How does a small helical protein grip a surface that is greasy in one place and polar in the next? This site pairs a hydrophobic helix, which calls for close packing, with loops whose exposed backbone needs hydrogen-bond partners to replace water. The target is a gliding motility-associated protein GldM C-terminal domain-containing protein from Spirosomataceae.

Target sequence: MNTATYFLSLVLYYLASLTGNPGTSRFQHCAAAFLGSGMIVNEYTPSGKCSVTMKATGDLSVQTVDLGRAGAKAVEPIAFRIAIRDKDTKTLLSFSGEAMKKIAIEKVLARCKKGDAIILLTTDETYALPHNEIQVQ

The starting binder has 70 residues in four helices: SAIRDFLKEQGLSLFELLYVHYAFKRDPFFYMEMYKGAAGTDDDEEAEAMVEETIETLDELIEEKIAELQ

Every structure here, and every verdict on whether binding rises, falls or holds, comes from computation rather than measurement. Each round mutates the working design, the best so far, and is compared with it.

Binder Tyr22 packs against target Ala128 and Leu129, and binder Tyr31 against target Val11. How does Y22V+Y31L affect complex formation?

Result: It is predicted to be about as favoured as before. Val22 shifts to target Pro130 and Leu31 keeps Val11, suggesting that smaller hydrophobic groups can substitute for these rings. Neither mutation is kept.

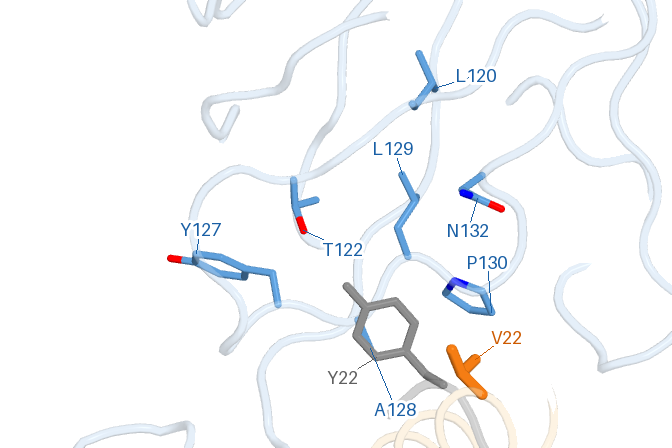
Y22V near target Ala128, Leu129 and Pro130, with the old side chain gray, the new one orange and target residues blue. Each close-up shows one of several predicted models, with close polar atoms joined by dashes; only those that persist from model to model count as bonds in the text.

Binder Pro28, in helix 3, has no lasting target contact. With Tyr22 also replaced, does Y22L+P28I hold on as well as the working design?

Result: Yes, about as well in the model. Leu22 only grazes target Phe27 and Ile28 makes no stable contact, so Tyr22's packing seems dispensable at this stage. The working design stays.

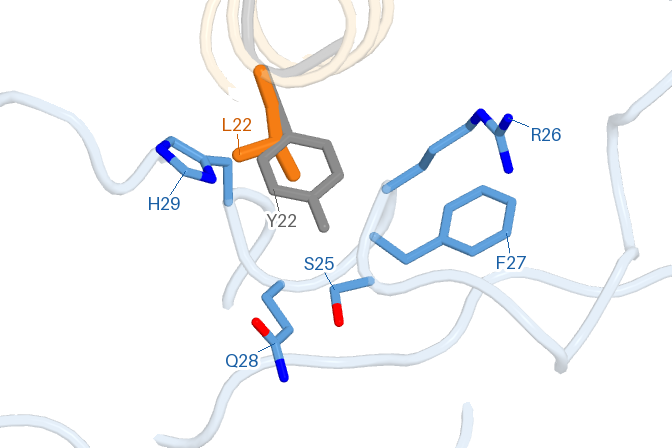
Y22L near target Phe27, with the old binder laid onto the new pose.

Binder Arg26, in helix 2 with Tyr22, brushes target Thr122. What does Y22S+R26K do to affinity?

Result: It lowers predicted affinity, and no reliable complex emerges. Serine offers little packing surface and lysine has fewer hydrogen-bond donors than arginine; either could matter.

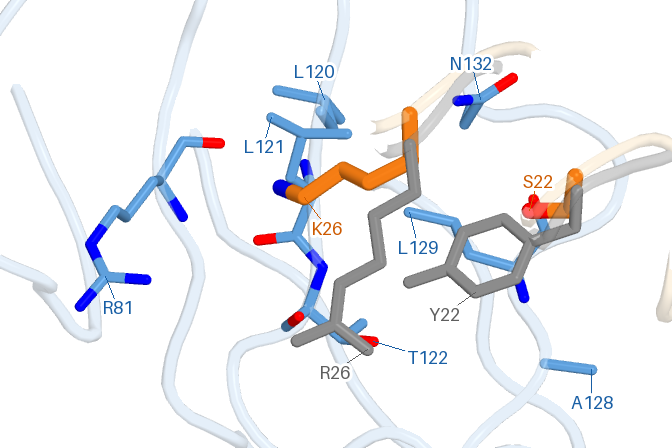
Y22S+R26K near target Thr122, Ala128 and Leu129, with the variant laid onto the earlier pose.

What consequence does Y22I+R26K have, with a branched hydrophobic residue replacing the ring beside target Ala128 and Leu129?

Result: Predicted binding weakens, again with an uncertain pose. Since valine and leucine are tolerated at 22, suspicion falls on the shared R26K, though it is never tested alone.

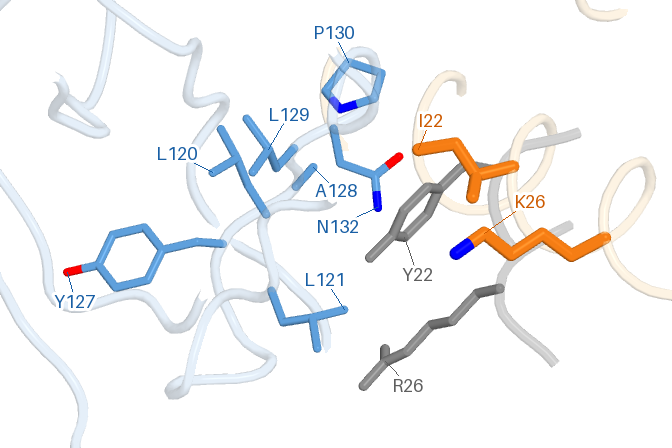
Y22I+R26K near target Ala128, Leu129 and Pro130.

Binder Gln10, in helix 1, rests on target Leu12. How does Q10N affect complex formation?

Result: It is predicted to be more favoured, and Q10N is carried forward. Asn10 keeps Leu12 and adds a backbone hydrogen bond with target Arg26, which also forms a salt bridge with binder Glu16. The shorter amide may let the binder settle closer to this loop.

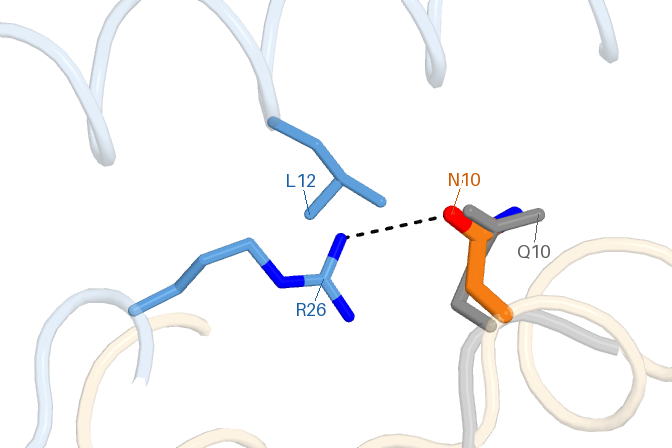
Q10N with target Leu12 and Arg26, the old binder laid onto the new pose.

Binder Tyr19 packs on target Leu15, Phe27, His29 and Ala128 and hydrogen-bonds to the Thr126 backbone, while binder Leu69 skims target Arg69. Does Y19L+L69Q hold on as well?

Result: No, it is expected to hold less well, and its placement is unresolved. Leucine lacks both the broad ring and the hydroxyl, making position 19 the likelier cause.

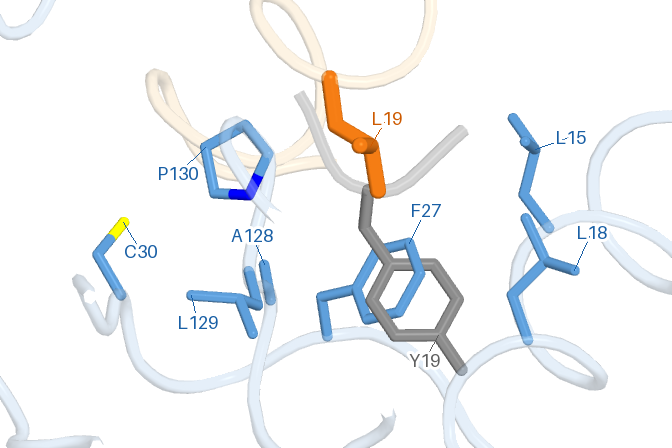
Y19L near target Leu15, Phe27 and Ala128.

Binder Phe6 lies across Thr5, Leu8, Ser9 and Leu12 of the target helix. What does F6M+Y19M, which also replaces the loop-binding tyrosine, do to affinity?

Result: Computed affinity falls, with no dependable pose. Flexible methionines may replace flat rings poorly. Both Tyr19 substitutions lose its hydrogen bond, although each comes with another mutation.

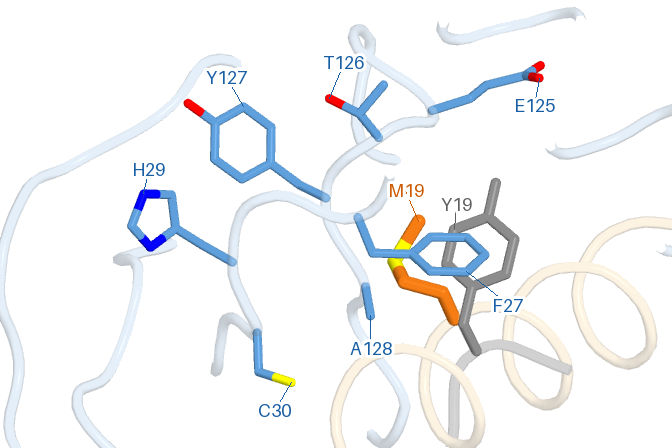
Y19M near target Phe27, His29, Thr126 and Ala128.

Binder Ala2 lightly touches target Asn2 and Thr5, and Tyr31, in helix 3, sits on target Val11. What consequence does A2F+Y31W have?

Result: Predicted binding becomes much weaker, and the model cannot place the binder with confidence. Both mutations add bulk, so crowding against the target helix is plausible.

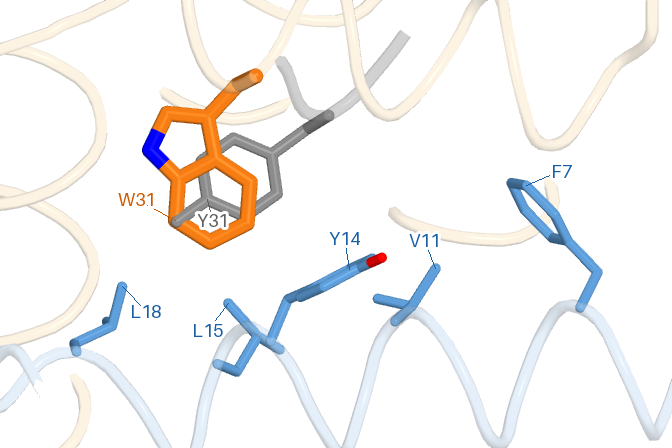
Y31W near target Phe7, Val11 and Tyr14.

Binder Phe15, in helix 2, now packs on target Gln28, Cys30, Val65, Asp66 and Leu67. How does A2E+F15E, which also alters that lightly engaged alanine, affect complex formation?

Result: It is predicted to be far more favoured, and both mutations are kept. Glu2 hydrogen-bonds to target Asn2. Glu15 packs on Leu67 and hydrogen-bonds to its backbone, despite the like charge of Asp66 nearby. These polar contacts may outweigh the lost ring, but the credit cannot be divided.

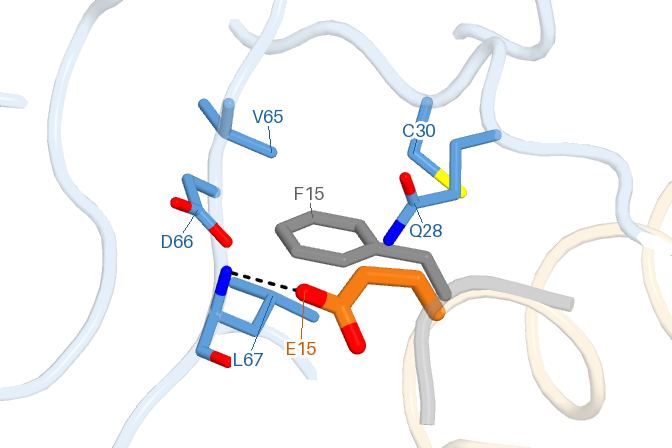
F15E among target Gln28, Cys30, Asp66 and Leu67.

Binder Leu18 touches target Tyr44 and Pro46, and binder Phe30 touches target Tyr14. Does L18Y+F30M hold on as well?

Result: Yes, about equally in the prediction, and the working design stays. Tyr18 reaches target Cys30, Tyr44, Leu67 and Pro130, and Met30 keeps Tyr14. Glu15 loses its backbone hydrogen bond, so gains and losses may cancel.

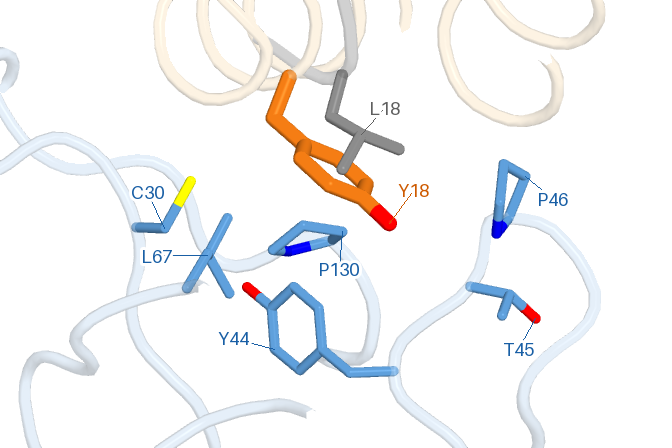
L18Y among target Cys30, Tyr44, Leu67 and Pro130.

Binder Glu15 engages target Leu67, while Glu16 pairs with target Arg26 and contacts Phe27, including its backbone. What does E15S+E16Q do to affinity?

Result: It lowers modelled affinity. Ser15 hardly reaches the target, and Gln16 retains only its Phe27 packing. Losing the salt bridge and both backbone hydrogen bonds probably costs more than relieving repulsion from Asp66 gains.

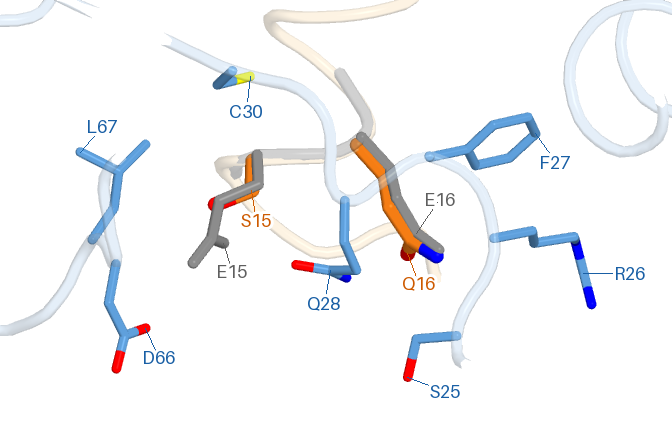
E15S+E16Q near target Arg26, Phe27, Asp66 and Leu67.

Binder Asp59, in helix 4, just touches target Pro46, and Glu15 still bonds to the target's Leu67 backbone. What consequence does E15D+D59F have?

Result: Binding is predicted to become much weaker. Asp15 packs on Leu67 without the hydrogen bond, and Phe59 packs on Pro46. Aspartate may be too short, or the new ring may disturb the fit.

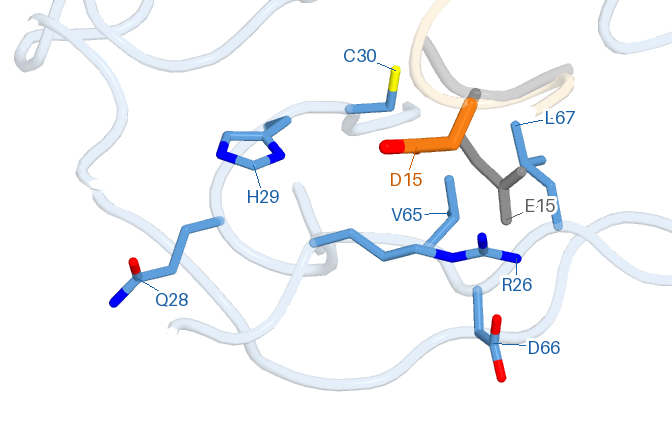
E15D near target Asp66 and Leu67.

Binder Met50, in helix 4, packs against target Ala4 and Phe7. How does M50I affect complex formation?

Result: It is predicted to be strongly disfavoured, with no trustworthy pose. This lone mutation preserves hydrophobicity, so shape probably matters: isoleucine branches near the backbone and lacks methionine's flexible reach.

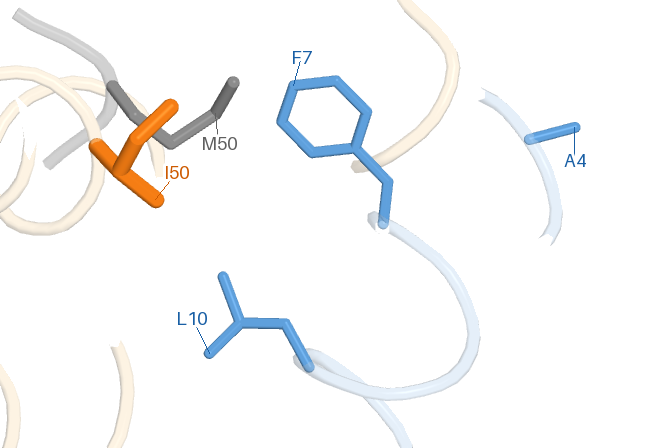
M50I near target Ala4, Phe7 and Leu10.

Binder Leu18 and Ile62 both touch target Pro46, with Leu18 also on Tyr44. Does L18Y+I62T hold on as well?

Result: Yes, and better in the model, so both are carried forward. Tyr18 packs on target Cys30, Tyr44, Pro46, Leu67 and Pro130 and hydrogen-bonds to the Tyr44 backbone. Thr62 keeps Pro46, while Glu15 again loses its backbone bond. Tyr18's hydrogen bond is absent in L18Y+F30M, so the accompanying mutation may influence how the ring sits.

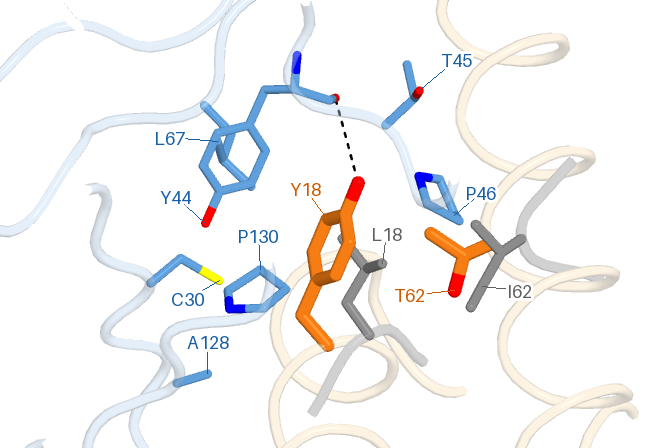
L18Y+I62T near target Tyr44, Pro46, Leu67 and Pro130.

Binder Tyr18 now bridges those target residues and bonds to the Tyr44 backbone. What does Y18M do to affinity?

Result: Predicted affinity drops. Met18 touches target Tyr44, Thr45, Pro46 and Pro130 but loses Cys30, Leu67 and the hydrogen bond. This single change supports a contribution from tyrosine itself, probably through both ring and hydroxyl.

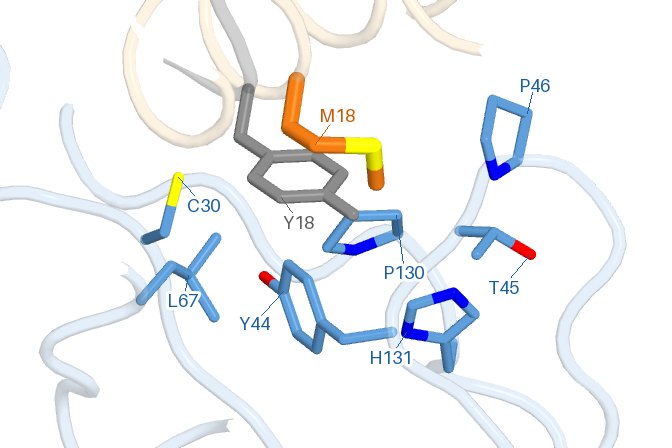
Y18M among target Cys30, Tyr44, Pro46 and Pro130.

Binder Glu2 hydrogen-bonds to target Asn2, and Phe6 covers target Thr5, Leu8, Ser9 and Leu12. What consequence does E2D+F6Y have?

Result: Essentially none on predicted binding, and neither mutation is kept. Asp2 preserves the hydrogen bond, while Tyr6 loses only Leu12. Both substitutions apparently retain enough of the original chemistry.

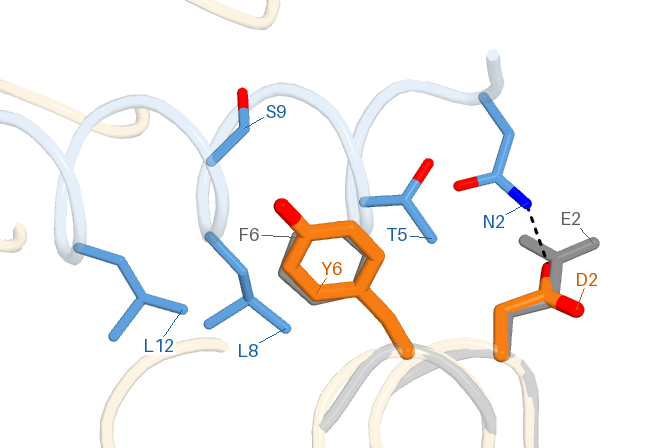
E2D+F6Y near target Asn2, Thr5, Leu8, Ser9 and Leu12.

Binder Ile66, in helix 4, packs on target Thr45, while Phe6 lies along the target helix. How does F6Y+I66N affect complex formation?

Result: It is predicted to be much less favoured. Tyr6 packs as in the previous round, but Asn66 only grazes target Thr45 and Pro46, and binder Asp59 loses Pro46. Because F6Y is tolerated alongside E2D, losing the hydrophobic Ile66 is the likelier cause.

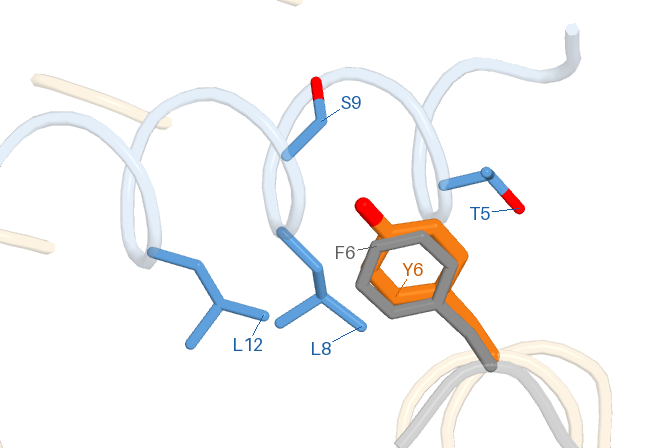
F6Y near target Thr5, Leu8, Ser9 and Leu12.

The best design overall carries A2E+Q10N+F15E+L18Y+I62T. It has a confidently modelled interface and is predicted to bind far better than the start.

Final sequence: SEIRDFLKENGLSLEELYYVHYAFKRDPFFYMEMYKGAAGTDDDEEAEAMVEETIETLDELTEEKIAELQ

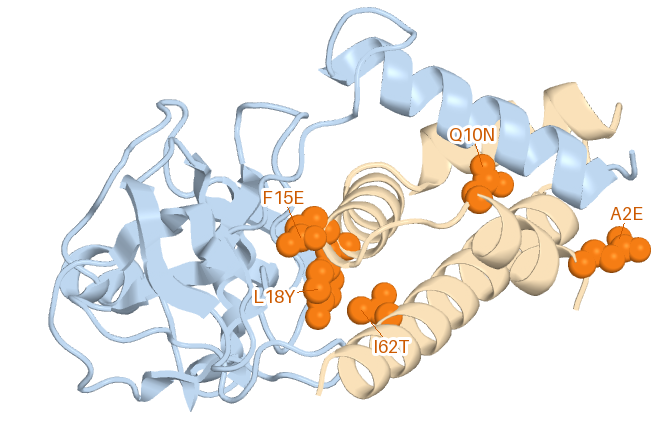
The whole final complex, with the target pale blue, the binder pale orange and side chains that differ from the start as orange spheres.

What does this target want? Along its helix, the predictions favour fitted hydrophobic packing from the binder: an aromatic ring at 6, unbranched Met50 against target Ala4 and Phe7, and a supporting surface that includes Phe24, Tyr31 and Met34. At the loops, they favour binder Tyr18 and Tyr19, which combine broad packing with hydrogen bonds to the target backbone, and hydrophobic Ile66 against target Thr45.

Around that core, they favour polar binder residues: an acid at 2 for target Asn2, asparagine at 10, glutamate at 15 beside target Leu67, and Glu16 for target Arg26. Binder position 22 tolerates some smaller hydrophobic residues early on, although Tyr22 gains hydrogen bonds to target Thr122 in the final model.

The clearest changes to avoid are isoleucine at binder position 50 and methionine at 18. Paired mutations also caution, less certainly, against replacing Tyr19 or Arg26, shortening Glu15, neutralising Glu16, adding large rings at 2, 31 or 59, and putting asparagine at 66.